# Substitutions in a minibinder against YceI

A methionine in a loop of the polyisoprenoid-binding protein YceI, from Chitinophagaceae, lies at the centre of the site examined here. A 74-residue minibinder surrounds it with side chains from helix 1, the following loop and helix 3.

Target sequence: MRKIVLLLAATLFLKGALPAQSLKPVEADSKVAFVIRNMGMDVEGSLKGLKGTININPADWSKSAFDVTVDLNTISTGIQKRDNHLKQADFFDAAQYPEIRIQSTRILPKQGNVYYAEATLTMHGISKSIKFDFIAKPADGGYLLTSNFSLNRLDYKIGRSSITMADKVTVMLSVLAKK

Starting binder sequence: DPDESPEERRERIERLLEQLTREMAEGLLYGAAPFAPEPDDDESPLEIFEKYSEEDQIKMLEFFLRKMIEILSQ

Backbone model:
């Protein structure tokens, strides 16, 4: 009797373990945005074509990983002439490097639903290690992942040093990841 | 720079002021803010500046003057 109950309890614990999930971004419910100051004013932009993989292990987030891209040809700042200029060789060079890619290298829990990520960010053919926090909340049979962090555009040779255009770009991510 | 001569300082300030002026003009050609009108291919920087609201024109002039003061104070 007791050995059968212990075996059943162990079986129920194993069956109740949260499975690793292979998820994908849901483009329509996700947003990849940025802001930079130029000439004393904010310039806001967005990127679309979000695709890739988001593998989440709810039992051990350190085994989670993501590898996602956005399409530089979708860049939009609300001014077509500016968007065209951003795709040229001295900025993003979208003809040669049509994607921005982020690949996680290390994920650790921080506190509650906040997690720490180390990742490789590749844009303009240049790869750099970045670090940021993100929030992961269960949503719609998957996860809503949100983060705000800053980059220096000059590290990726996006334009040149400038008096009028700031070096700092703030990135705002909201990604719904589902099967 | 403690080793910079007065003539070298003058030349550096001139280069920075020229750079600031050029960057302001290029910013107008490619838009400076999300509220900016779409620039026409035939428009000069002044024509584009005139299309901004008076509030935004003042913000850009304040920014320009502040940067000039910073450069001249070096």

This methionine, Met39, forms a hydrophobic patch with the target's Met41. The binder also meets the target's Ser162–Thr164 loop and its Ile79–His85 segment. All structures and effects come from comparing computed models, not from measurement. Each variant carries binder substitutions made on the baseline, the best design so far.

## Ala36 to Leu and Phe63 to Leu

Ala36 to Leu with Phe63 to Leu is predicted to be strongly deleterious. Loop position 36 only grazes target Ile79 with either side chain. In helix 3, Phe63 lies against target Met39, Gly40 and Thr164, whereas leucine misses Gly40, although binder Tyr52 now reaches target Met41. A flat ring may cover the glycine backbone better, but the substitutions are not tested separately.

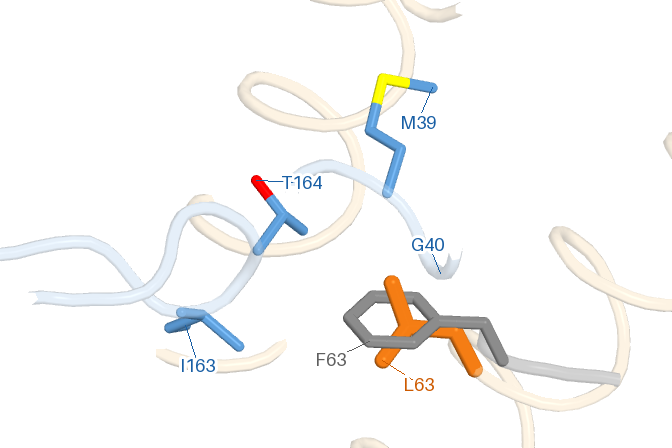
Phe63 to Leu beside target Met39, Gly40 and Thr164, with the old side chain gray, the new one orange and target residues blue. These views use one predicted model apiece and draw its polar contacts as dashes; only those that persist from model to model count as bonds in the text.

## Gln19 to Thr and Leu28 to Val

The predicted effect of Gln19 to Thr and Leu28 to Val, both in helix 1, is neutral. Threonine keeps the contact with target Ile163, while the shorter valine hardly reaches target Met39. Binder Ala36 gains packing against target Ile79, but binder Asp41 loses its salt bridge to target Lys81, and binder Asp56 leaves target Met41. The starting design remains the baseline.

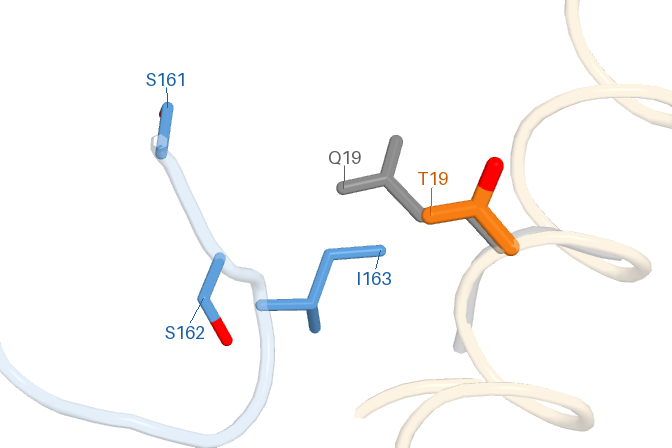
Gln19 to Thr beside target Ser161, Ser162 and Ile163.

## Leu20 to Met, Ala32 to Val and Ala33 to Leu

Combining Leu20 to Met, Ala32 to Val and Ala33 to Leu is predicted to be strongly deleterious. The original residues touch target Ile163, Met39 and Met41, respectively, and the variant cannot be placed reliably. Branched side chains may crowd a loop that sits close to the target.

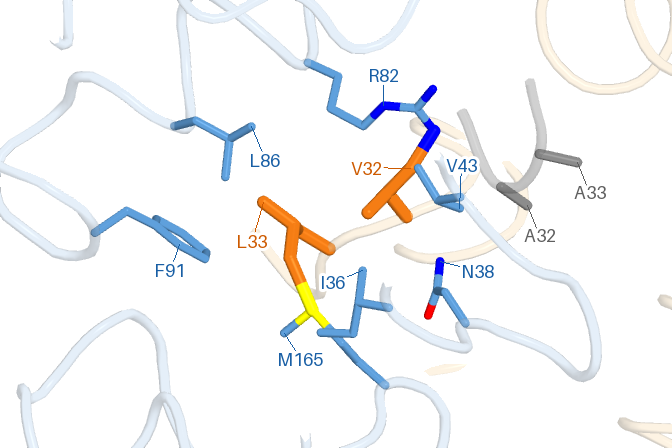
Ala32 to Val and Ala33 to Leu, with target residues including Asn38, Val43 and Arg82.

## Leu20 to Asp, Asp41 to Leu and Lys67 to Tyr

A large deleterious effect is predicted for Leu20 to Asp, Asp41 to Leu and Lys67 to Tyr. In the baseline, Leu20 and Lys67 rest on target Ile163, and Asp41 pairs with target Lys81. No dependable binding mode emerges, perhaps because the variant puts a carboxylate beside a hydrophobic side chain while also removing a salt bridge.

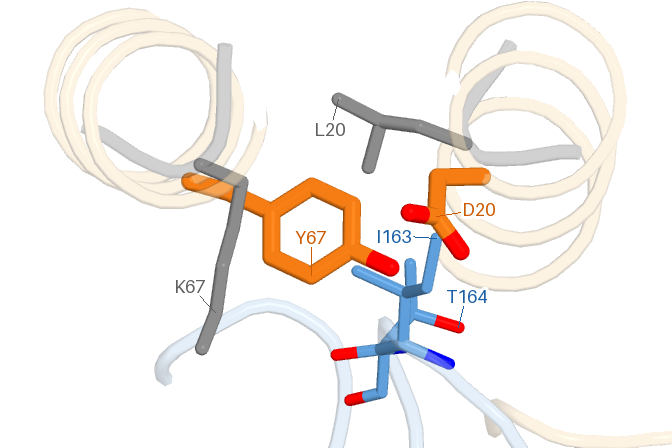
Leu20 to Asp and Lys67 to Tyr, overlaid on the baseline pose near target Ile163 and Thr164.

## Glu23 to Met and Leu29 to Met

In helix 1, Glu23 to Met with Leu29 to Met is predicted to be highly deleterious. Glu23 hydrogen-bonds to target Ser162 and Thr164 and to the backbone of Ile163 and Thr164, while binder Leu29 merely brushes target Lys81. Methionine cannot reproduce those bonds, which may explain why the variant's placement is uncertain.

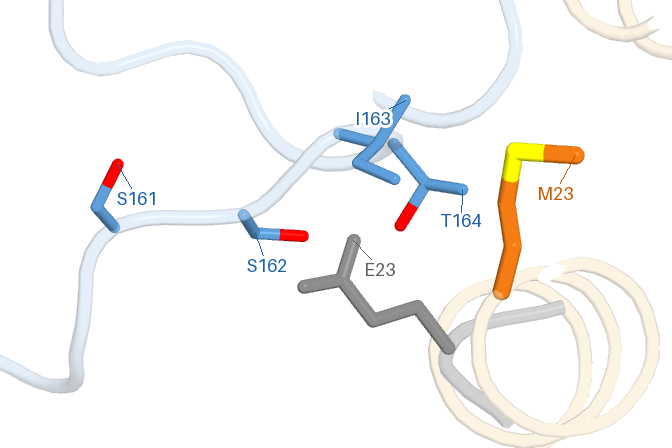
Glu23 to Met beside target Ser161 through Thr164.

## Glu23 to Gln, Gly31 to Trp and Lys67 to Trp

Together, Glu23 to Gln, Gly31 to Trp and Lys67 to Trp are predicted to be strongly deleterious. The variant removes the charge facing the target's Ser162–Thr164 loop. It also adds large rings where the Gly31 backbone bonds to target Arg82 and where Lys67 meets target Ile163. No reliable complex results, and any of these changes could be responsible.

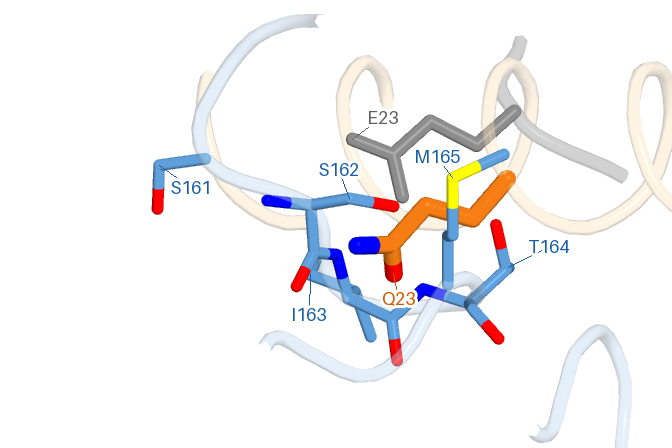
Glu23 to Gln, overlaid on the baseline pose beside target Ser161 through Met165.

## Met24 to Phe, Ala33 to Ser and Pro34 to Met

Met24 to Phe, Ala33 to Ser and Pro34 to Met are jointly predicted to be beneficial. In helix 1, Phe24 retains target Met39 but gives up Thr164. In the loop, Ser33 stays against target Met41 and adds a backbone hydrogen bond to target Arg82. Met34 lies along the target strand at Val43 and Glu44, where proline made only glancing contact.

These loop gains plausibly outweigh the loss of the Asp41 salt bridge and of some Glu38 contacts, with target Gln80 and Lys81. The variant becomes the baseline.

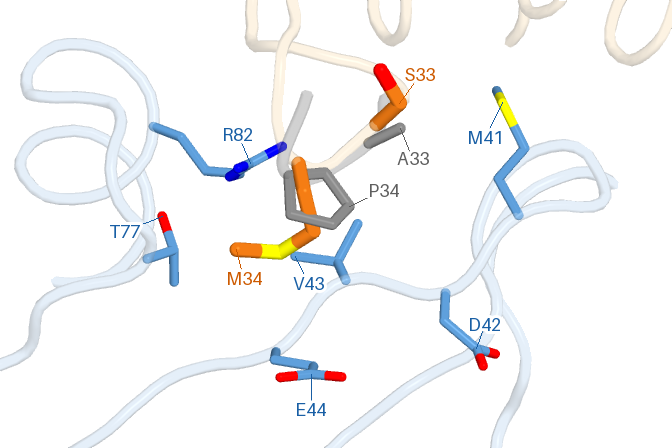
Pro34 to Met and Ala33 to Ser beside target Met41, Val43, Glu44 and Arg82.

## Glu23 to Phe and Pro39 to Glu

For Glu23 to Phe with Pro39 to Glu, the prediction is strongly deleterious. Phenylalanine cannot replace glutamate's hydrogen bonds to the target's Ser162–Thr164 loop, and the proline that leaned on target Lys81 is also gone. The variant has no well-defined position on the target, consistent with a need for glutamate at 23.

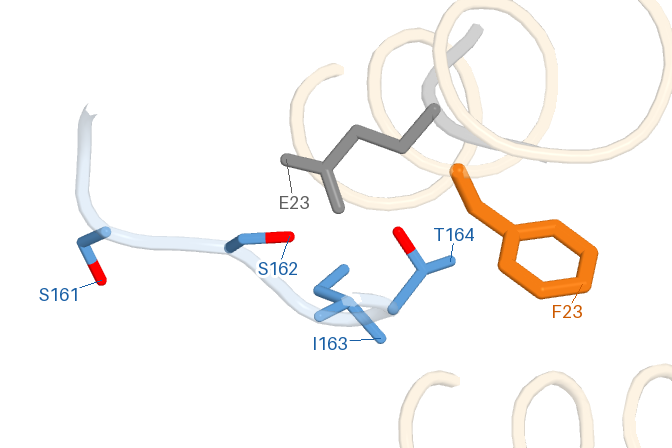
Glu23 to Phe, overlaid on the baseline pose beside target Ser161 through Thr164.

## Leu29 to Phe and Asp56 to Glu

A beneficial effect is predicted for Leu29 to Phe with Asp56 to Glu. Phe29 packs against target Lys81, which leucine scarcely reached, probably using the lysine's aliphatic stem. In helix 3, Glu56 keeps the contact with target Met41. Target Lys81 also regains its salt bridge with binder Asp41, while parting from binder Pro39. Both substitutions are carried forward.

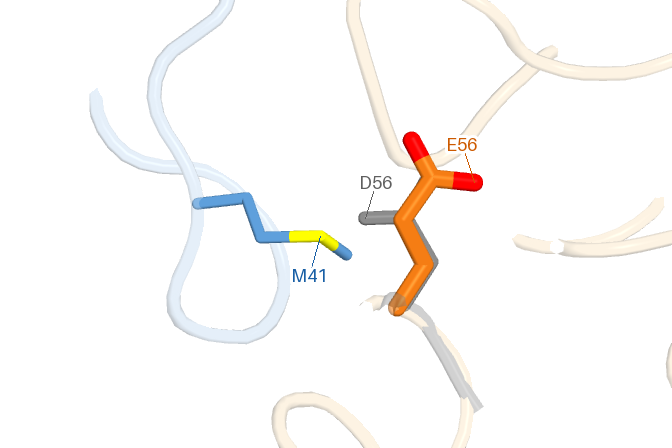
Asp56 to Glu beside target Met41.

## Leu20 to Gln and Tyr30 to Phe

Leu20 to Gln with Tyr30 to Phe is predicted to be markedly deleterious. Gln20 still touches target Ile163. The ring at 30 moves off target Lys81, keeps His85 and reaches the target's Arg82, Leu86, Phe91 and Met165. Binder Glu26 gains a salt bridge to target Arg160, but Glu23 loses target Thr164 and Phe29 loses target Lys81. Helix 1 may have shifted, with the new contacts failing to compensate for the old.

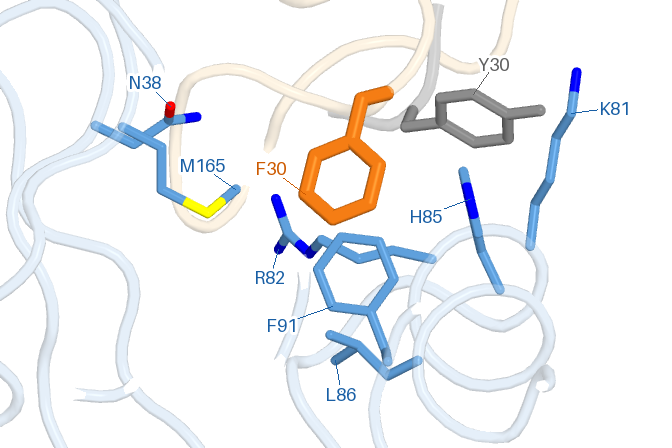
Tyr30 to Phe among target Lys81, Arg82, His85, Leu86, Phe91 and Met165.

## Glu23 to Gln and Phe24 to Ile

The adjacent substitutions Glu23 to Gln and Phe24 to Ile are predicted to be strongly deleterious. Glu23 bonds to the target's Ser162–Thr164 loop and Phe24 covers target Met39, whereas the variant finds no convincing placement. Neutral glutamine may be a poorer partner for backbone NH groups, although a β-branched residue in the helix could also contribute.

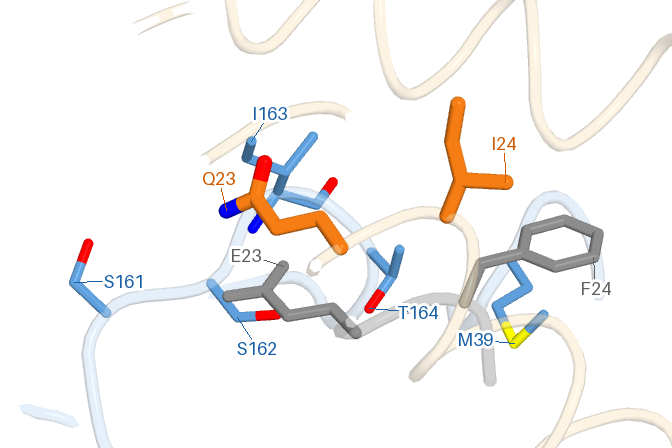
Glu23 to Gln and Phe24 to Ile, overlaid on the baseline pose near target Met39 and Ser161 through Thr164.

## Phe29 to Leu, Ala32 to Gly and Ser33 to Asn

Phe29 to Leu, Ala32 to Gly and Ser33 to Asn have a large deleterious effect in the prediction. Packing on target Lys81, Met39 and Met41, respectively, fades or disappears. The backbone hydrogen bonds from positions 32 and 33 to target Asn38 and Arg82 are lost, and Met34 leaves the target strand, suggesting that the loop as a whole loosens.

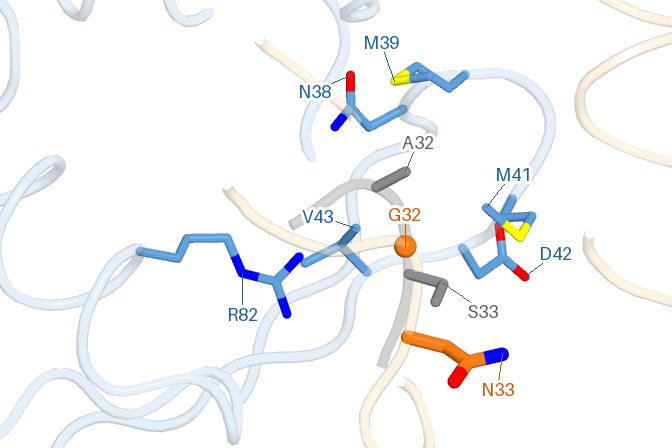
Ala32 to Gly and Ser33 to Asn near target Asn38, Met39, Met41 and Arg82.

## Ser33 to Ala and Ala36 to Gly

Within the loop, Ser33 to Ala with Ala36 to Gly is predicted to be highly deleterious. Position 33 trades target Met41 and Arg82 for Ile79, and Gly36 makes no lasting contact. Despite gains at binder Glu23, Met34 and Glu38, the loop loses further contacts with target Arg82, Met39 and Val43. Losing the hydroxyl or adding a flexible glycine may alter its shape.

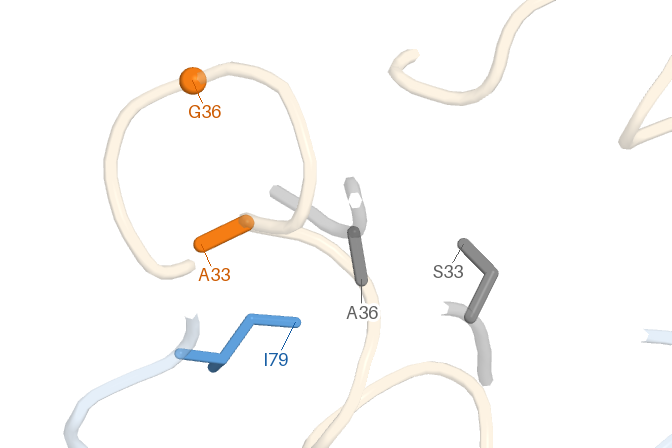
Ser33 to Ala and Ala36 to Gly near target Ile79, with the old binder overlaid on the new pose.

## Thr21 to Ile, Glu38 to Asp and Lys59 to Arg

The set Thr21 to Ile, Glu38 to Asp and Lys59 to Arg is predicted to be strongly deleterious. Position 21 stays off the interface. The shorter Asp38 loses packing on target Ile79 and a hydrogen bond to the target's Gln80 backbone. Arg59 keeps target Met41 but approaches target Arg37, a possible source of repulsion. Binder Ala32 and Ser33 also lose contacts, although Glu23 and Tyr30 gain some.

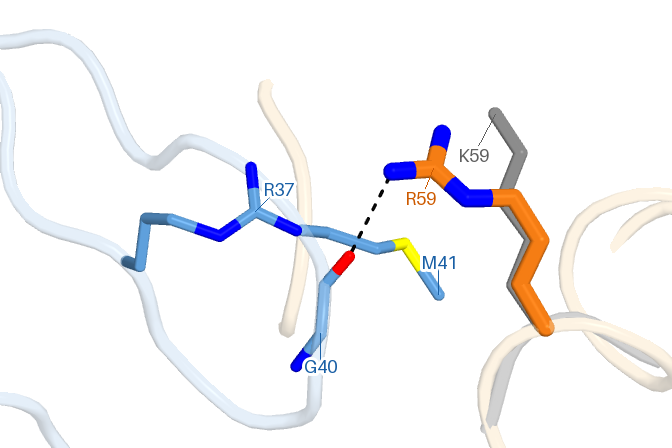
Lys59 to Arg beside target Arg37, Gly40 and Met41.

## Phe35 to Asn, Glu54 to Lys and Met60 to Leu

Phe35 to Asn, Glu54 to Lys and Met60 to Leu are together predicted to be beneficial. Asn35 drops a marginal contact with target Ile79, position 54 remains away from the target, and Leu60 sits against target Met39 and Met41 as methionine did. The contacts do not explain the gain. This variant becomes the baseline.

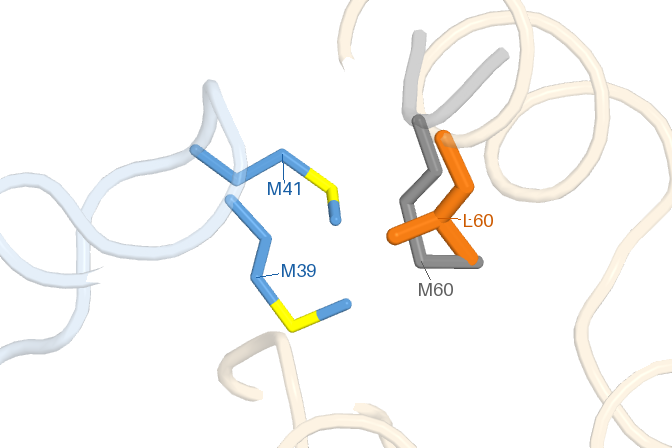
Met60 to Leu beside target Met39 and Met41.

## The resulting design and what the target favors

The best design carries Phe24, Phe29, Ser33, Met34, Asn35, Lys54, Glu56 and Leu60. It is predicted to be far better than the start, with a confidently modelled interface.

Final binder sequence: DPDESPEERRERIERLLEQLTREFAEGLFYGASMNAPEPDDDESPLEIFEKYSKEEQIKLLEFFLRKMIEILSQ

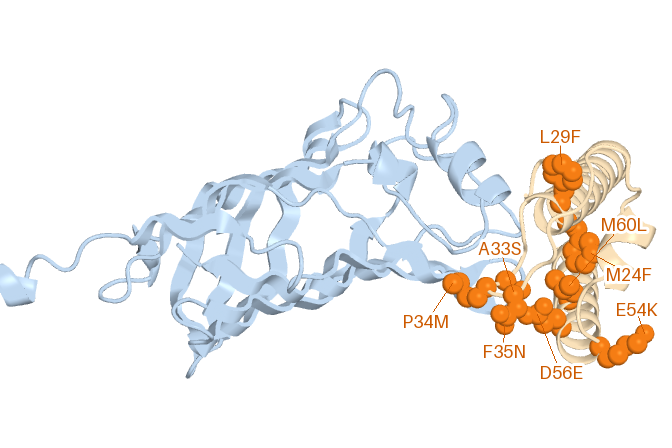
The final complex, with the target pale blue, the binder pale orange and side chains that differ from the start as orange spheres.

Because every variant combines substitutions, preferences at single positions are inferences. The predictions favor a largely hydrophobic cover for target Met39 and Met41, supplied by binder Phe24, Leu28, Ala32, Leu60 and an aromatic Phe63. At the target's Ser162–Thr164 loop, they favor a hydrogen-bonding glutamate at binder position 23, with Leu20 and the long Lys67 side chain against target Ile163.

In the binder loop, small Gly31, Ala32 and Ser33 appear to let the backbone reach target Asn38 and Arg82, while the longer Met34 and Glu38 extend to target Val43 and Ile79, respectively. Binder Phe29 and Tyr30 offer rings to target Lys81, and Asp41 offers an opposite charge. The predictions disfavor variants that replace Glu23, make position 20 polar, shorten Glu38 or Phe63, add bulk at 31–33, introduce further glycines into the loop, or bring arginine near target Arg37.